The target is a FlgD/Vpr Ig-like domain-containing protein from a candidate division KSB1 bacterium. Its site spans a helical region, a set of strands and nearby loops.

Target sequence: MLVTQTLIDSVSAFLDSLGSAASDSLRDALNVELARLGSLQQLVGLSVAEAAEMALGNQTSIDDTRLAKPQEFVLKQNYPNPFNPATEIRYHLPQTTQVELTIFDIQGRKIRTLVQGLQVAGEKTIVWDGADDHNRGAPSGIYFCRLSAGAFQETKKMILMR

The starting design is an 81-residue minibinder that meets the site with two helices: SERRRLRRRIRGLARIYRILRQIHRQLEQIFRQLVQQGAPDELHIQVFEAMLRIRQLKRRTRREYNRNRRAYRRVVAAERR

The predicted pose of the binder on its target:
């Protein structure tokens, strides 16, 4: 069940009816996100069989195992995955960059900040021990590792299996 | 009046916040269904990123709400003089 087009339309009509209730900047951000939700709703509306067929058509294009080039930002898939309770996260910076490497749960709540600050160029390796920011063990489940490095942003799905 | 304009803004922002909360709950339900159905990881990541953006918009909406609440209280205080 997707966010219905009716709800999206209701938000759009409501924003229009409020005039200047939100700042112009907030209104623009809301409208951009509503458009993204519409596109996502269409994509998710495809059946699993149709999504699998689209993925099959893409099998011949790109090798996901290639090594990062010195000129590219890369976030690699964590290893091991699934993991218990520790996993290794590798990423590459082509230049000195302000970095945030963050673990989120499926609700988008921040569980742990692993890296925050200026990082020199090169390959980086960081271990997540499966603990949150209060050093408590996170429960088994799906987590997302997100790298923000300047304008570069990338997310990987991780599975903690205690 | 300024007071009336601010009240309309505050009410609108509260409603926008509630709608964003509803959207987030629906996205969370969609995520669980996609996991159950064995959807590709890329689709899980796209739904997660939408939930993250909605959370950011909720926080931003709350900050604007709080700013307008403070402005409203200042206007009411000035009008009592």
């Amino acid at each position: 069940m997707l966010v219905t087009q009716t709800l999206i339309d209701s938000v759009s009509a409501f924003l229009d009816s409020l005039g200047s209730a939100a700042s112009d900047s907030l209104r623009d951000a809301l409208n951009v996100e509503l458009a993204r939700l519409g596109s996502l709703q269409q994509l998710v509306g495809l059946s699993v069989a149709e999504a699998a067929e689209m993925a099959l058509g893409n099998q011949t294009s790109i090798d996901d195992t290639r090594l990062a080039k010195p000129q590219e930002f890369v976030l690699k898939q964590n290893y091991p995955n699934p993991f218990n309770p520790a996993t290794e996260i590798r990423y590459h910076l082509p230049q000195t960059t302000q970095v945030e490497l963050t673990i989120f749960d499926i609700q988008g709540r921040k569980i742990r900040t692993l890296v925050q600050g200026l990082q020199v160029a090169g390959e980086k390796t960081i271990v997540w021990d499966g603990a949150d920011d209060h050093n408590r063990g996170a429960p088994s489940g799906i987590y997302f590792c997100r790298l923000s490095a300047g304008a570069f942003q990338e997310t990987k799905k991780m599975i903690l299996m205690r | 009046s300024e007071r009336r304009r601010l009240r309309r803004r505050i009410r609108g922002l509260a409603r926008i916040y509630r709608i964003l909360r509803q959207i987030h709950r629906q996205l969370e339900q969609i995520f669980r269904q996609l996991v159950q159905q064995g959807a590709p990881d890329e689709l899980h990541i796209q739904v997660f990123e939408a939930m993250l953006r909605i959370r950011q918009l909720k926080r931003r909406t709350r900050r604007e709400y709080n700013r307008n609440r403070r402005a409203y209280r200042r206007v009411v205080a000035a009008e009592r003089r």

All structures and binding outcomes here are computed, not measured. Each step mutates the template, the best design so far. Mutations are always in the binder, and target residues are labelled as such.

Step 1, Q33R/H44L/R53Q, replaces hydrogen bonds to the target's M1 backbone and K157, and a salt bridge to its E33. The prediction: no change in binding, so the template stays. The pose shifts, L44 still meets target K157 and Q53 has no lasting partner, suggesting that these polar links are dispensable.

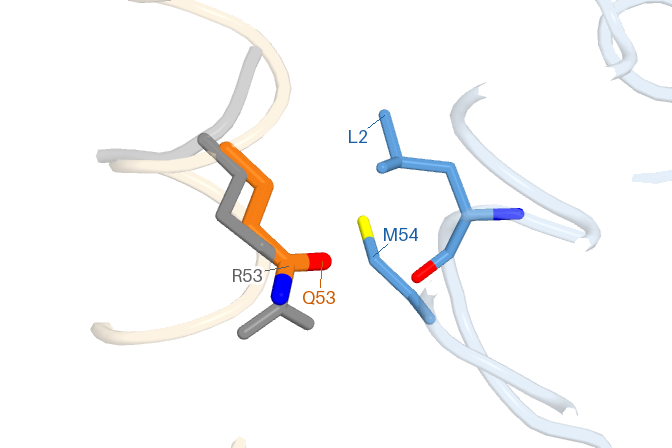
R53Q with target L2 and M54, the old binder overlaid on the new pose; old side chains are gray, new ones orange and target residues blue. Throughout, dashed lines are the polar contacts of just the one model drawn; only those that persist from model to model count as bonds in the text.

In step 2, R32L/D41P/L57R, R32 grazes target Q107, D41 pairs with target K157, and L57 rests on target A29, L30 and E33. The mutations are expected to weaken the complex greatly. The binder moves and none of the new residues holds a contact. Losing a salt bridge and putting charge on a largely nonpolar patch may both hurt.

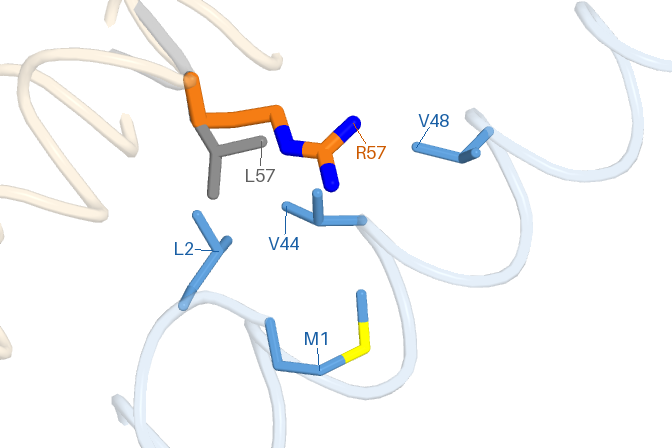
L57R with target M1, L2, V44 and V48, the old binder overlaid on the new pose.

Step 3, V35E/H44L/L52Y, alters contacts with the target's strands: V35 with I142, H44 with K157, and L52 with F104, R146 and the loop residue G108. In predicted binding it improves on the template and replaces it. E35 keeps target I142, L44 makes only light contact, and Y52 lies against target F104 while hydrogen bonding to R146. Tyrosine suits this mix of ring and charge, though its share of the gain is not isolated.

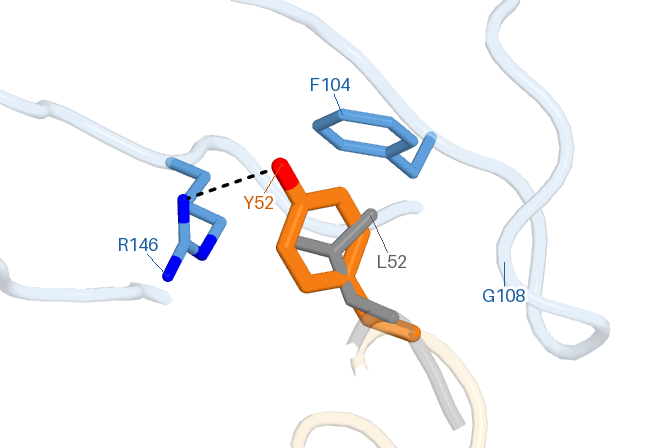
L52Y with target F104, G108 and R146.

Step 4, L43F/A50G/M51I, changes three loosely engaged residues, which respectively skim the target's L43 and A51, L37 and L40, and I106 and Q107. The modelled result: a better binder, and the new template. F43 sits against target L43, V44 and A51, I51 meets target Q107, and G50 remains marginal. The larger ring plausibly fills a hydrophobic patch that leucine hardly reached.

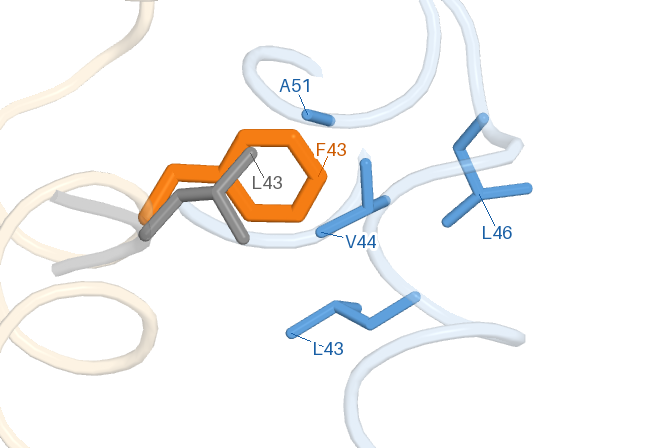
L43F with target L43, V44, L46 and A51.

In step 5, I19W/H24Y/R55D, I19 touches target V11, H24 bonds to the target's Q107 backbone, and R55 lies along target G108 and R109. This set is expected to weaken the complex. W19 adds target S10 and F14, and Y24 keeps the backbone bond, but D55 nearly leaves the loop and F31 loses target I142. Those losses may outweigh the added surface.

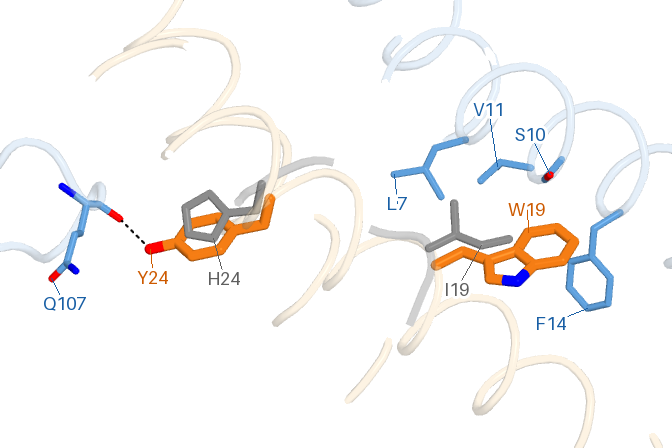
I19W and H24Y with target L7, S10, V11, F14 and Q107.

Step 6 is L44I/E49L/R53K. L44 touches target K157, E49 forms a salt bridge with target R146 and a hydrogen bond with T155, and R53 engages target E33, R36 and Q153. Predicted binding falls far below the template's. I44 adds target F144, K53 retains only target E33, and L49 makes neither polar link. Since step 1 tolerated losing R53, the missing acid at 49 is the likelier cause.

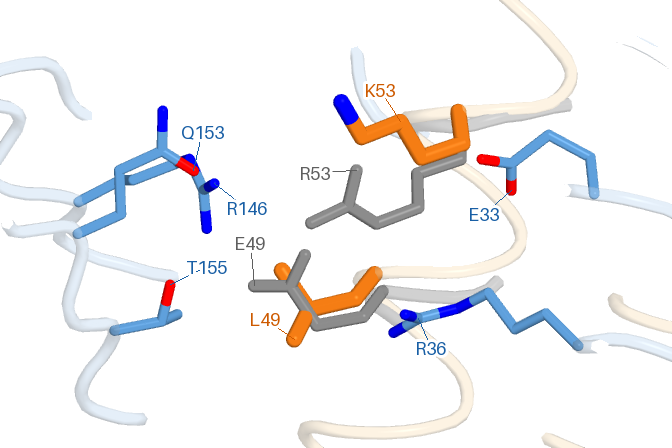
R53K and E49L with target E33, R36, R146, Q153 and T155.

Step 7, I16V/I54K/R55N, changes I16, nestled among target F14, L15, L18 and L30, along with I54 on target L37 and R55 on the target's G108 and R109. The prediction: a worse binder. In a shifted pose, V16 only brushes target L30 and K54 finds no partner. N55 bonds to the target's Q107 and G108 backbone, apparently too little to repay the lost hydrophobic packing.

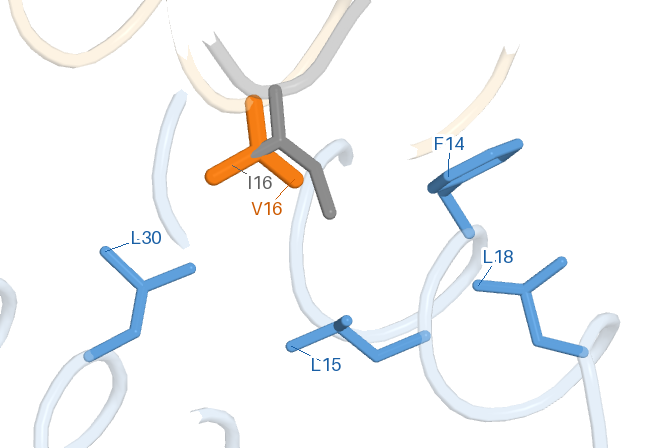
I16V with target F14, L15, L18 and L30.

In step 8, Q29R/Y52L/E64R, Q29 has no regular partner, Y52 engages target F104 and R146, and E64 touches target L26. The complex is expected to weaken. R29 stays free, R64 bonds to the target's A22 backbone, and L52 keeps the packing but loses the hydrogen bond to target R146. Together with step 3, this suggests that the tyrosine hydroxyl helps.

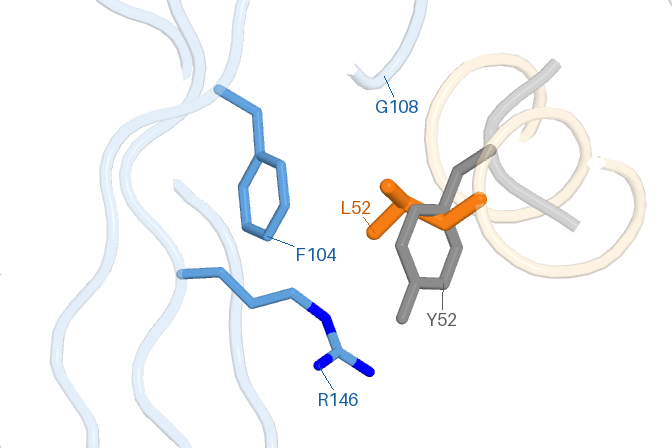
Y52L with target F104, G108 and R146.

Step 9, E35R/F43Y/E49I, replaces E35 on target I142, F43 on target L43, V44 and A51, and E49 with its links to target R146 and T155. In predicted binding it is a large step backward. No reliable pose emerges, so contacts cannot explain it, though removal of the acid at 49 echoes step 6.

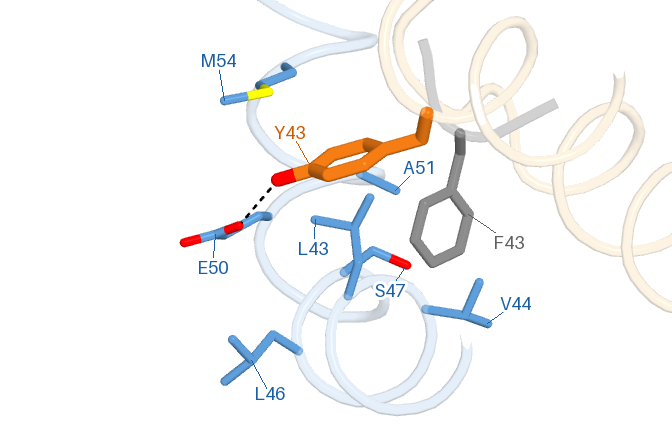
F43Y with target L43, V44, L46, A51 and their neighbors.

In step 10, A39E/R55L/E64H, the loop residue A39 grazes target V48, R55 lines target G108 and R109, and E64 meets target L26. The computed outcome: no change in binding, and the template stands. E39 settles against target V48, while L55 and H64 keep their predecessors' partners. Position 55 seems to need packing surface more than charge, which would fit the results with the more polar, compact aspartate and asparagine.

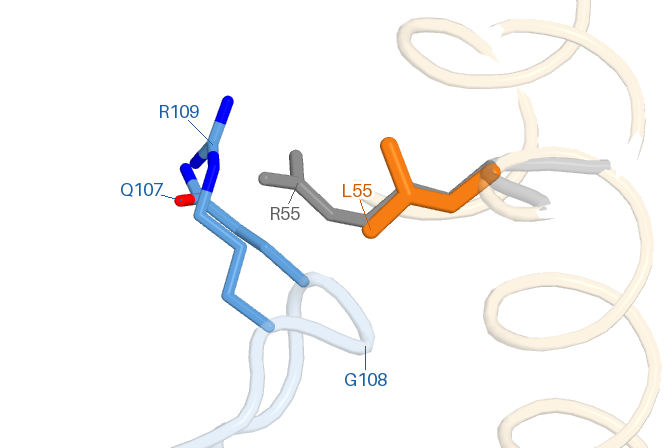
R55L with target Q107, G108 and R109.

Step 11, D41N/Q46N/E49Q, neutralizes the acids paired with target K157 and R146 and shortens Q46, which touches target L43. It is expected to weaken the complex severely. The binder has no dependable pose from which to read contacts. Amides preserve the acids' shapes, so lost charge is a reasonable suspect.

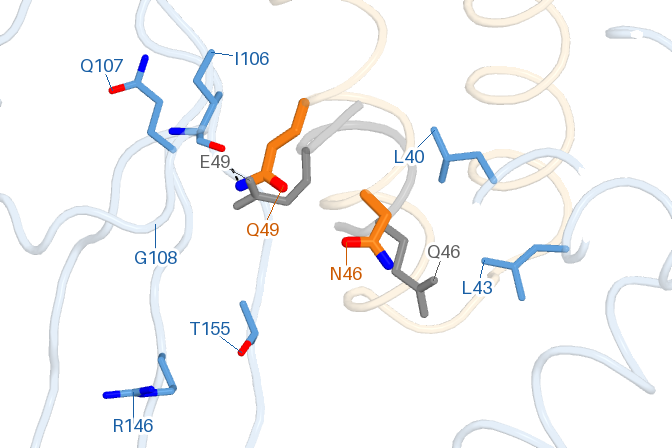
E49Q and Q46N with target L40, L43, Q107, R146 and T155.

In step 12, R15I/R53H/E64V, R15 leans on target F14, R53 engages target E33, R36 and Q153, and E64 touches target L26. Predicted binding shows neither gain nor loss, and the template is kept. I15 and V64 retain their partners, and H53 touches target E33 and R36 without a salt bridge. These charges appear to contribute little.

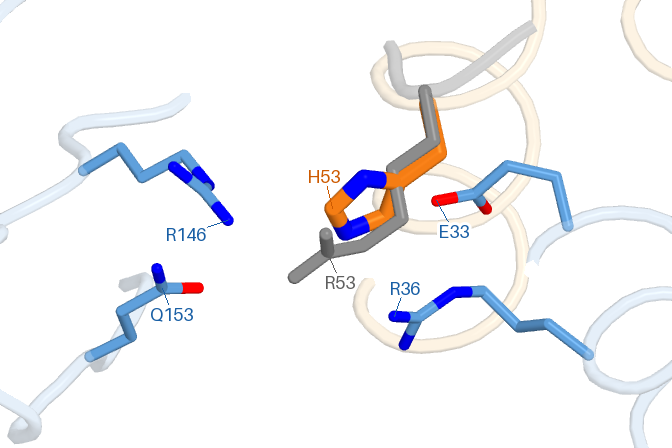
R53H with target E33, R36, R146 and Q153.

Step 13 is E35D/G50S/R53E. E35 touches target I142, G50 skims target L40, and R53 pairs with target E33 while close to the positive R36 and R146. The prediction: no change in binding, so no new template. D35 and S50 make only faint contact, while E53 pairs with target R146 but sits near target E33. With both charges nearby, either sign probably buys an attraction at the cost of a repulsion.

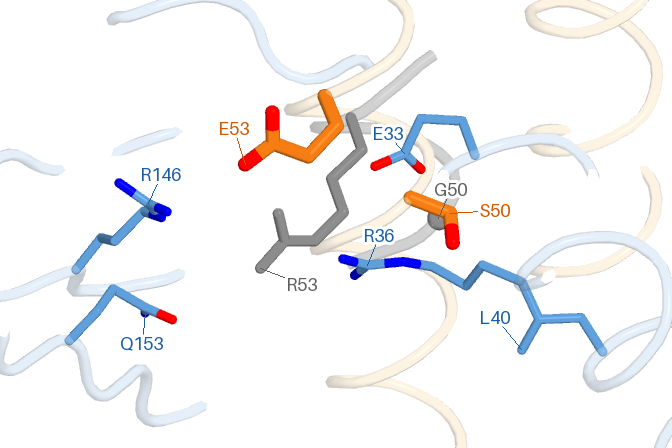
R53E and G50S with target E33, R36, L40, R146 and Q153.

In step 14, R32Q/I45L/L57A, R32 touches target I106, I45 spans target F144 and T155 through K157, and L57 covers target A29, L30 and E33. A weaker complex is expected. The pose shifts, Q32 loosens, L45 loses target K157 and A57 loses its whole patch. The hydrogen bonds from E49 and Y52 also vanish, so poorer packing may unseat the second helix.

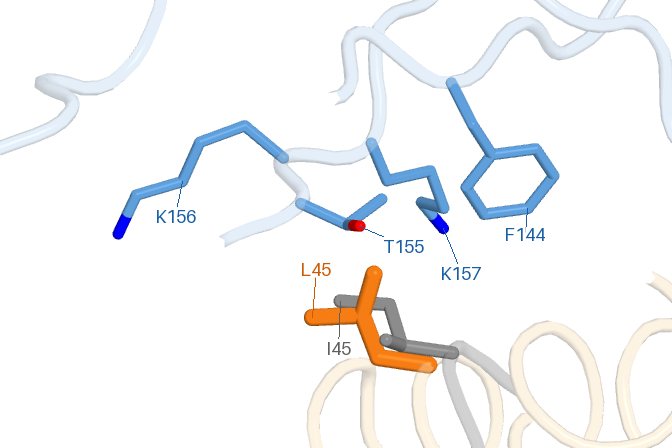
I45L with target F144, T155, K156 and K157.

Step 15, I30M/I45Y/E49D, changes I30 on target L2 and V44, I45 on the target's F144 and T155 through K157, and E49 on target R146 and T155. Predicted binding drops far behind the template's. M30 loses target V44, Y45 trades target T155 for a backbone bond to K157, and D49 holds no contact. Aspartate keeps the charge but probably lacks the reach.

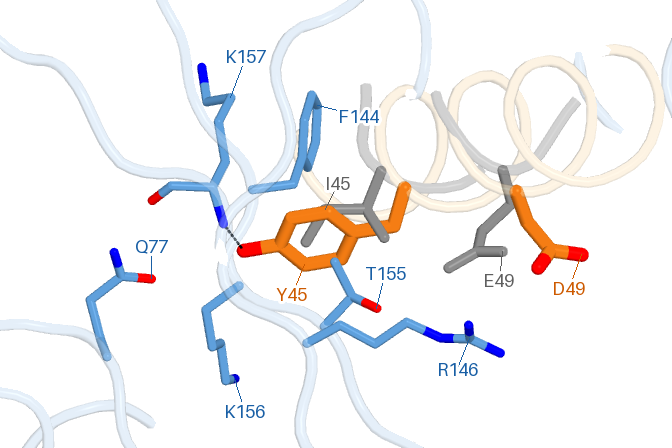
I45Y and E49D with target F144, R146, T155, K156 and K157.

The best design is the template from step 4, carrying V35E/L43F/H44L/A50G/M51I/L52Y, and it is predicted to bind far better than the start: SERRRLRRRIRGLARIYRILRQIHRQLEQIFRQLEQQGAPDEFLIQVFEGIYRIRQLKRRTRREYNRNRRAYRRVVAAERR

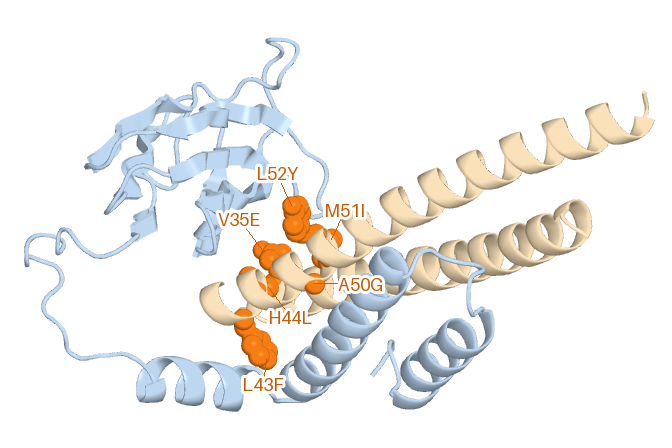
The final complex, with the target pale blue, the binder pale orange and side chains that differ from the start as orange spheres.

The predictions favor hydrophobic packing on both parts of the site, anchored by well-placed polar groups, although mutations always came in sets and single assignments remain inferences. The clearest preference is glutamate at binder position 49, reaching target R146 and T155: every set that replaces it fares far worse. They also favor D41 opposite target K157, Y52 against target F104 and R146, and I45 on the strands. On the target's helices, they favor F43 and full-sized aliphatic residues at binder positions 16, 54 and 57. The binder's F31 and F48 both rest on target F144 but were never varied.

Binder positions 15, 53 and 64 accept varied side chains, and 55 takes arginine or leucine. The predictions argue against neutralizing either anchoring acid, shortening E49, and shrinking or charging the residues that cover the target's hydrophobic patches.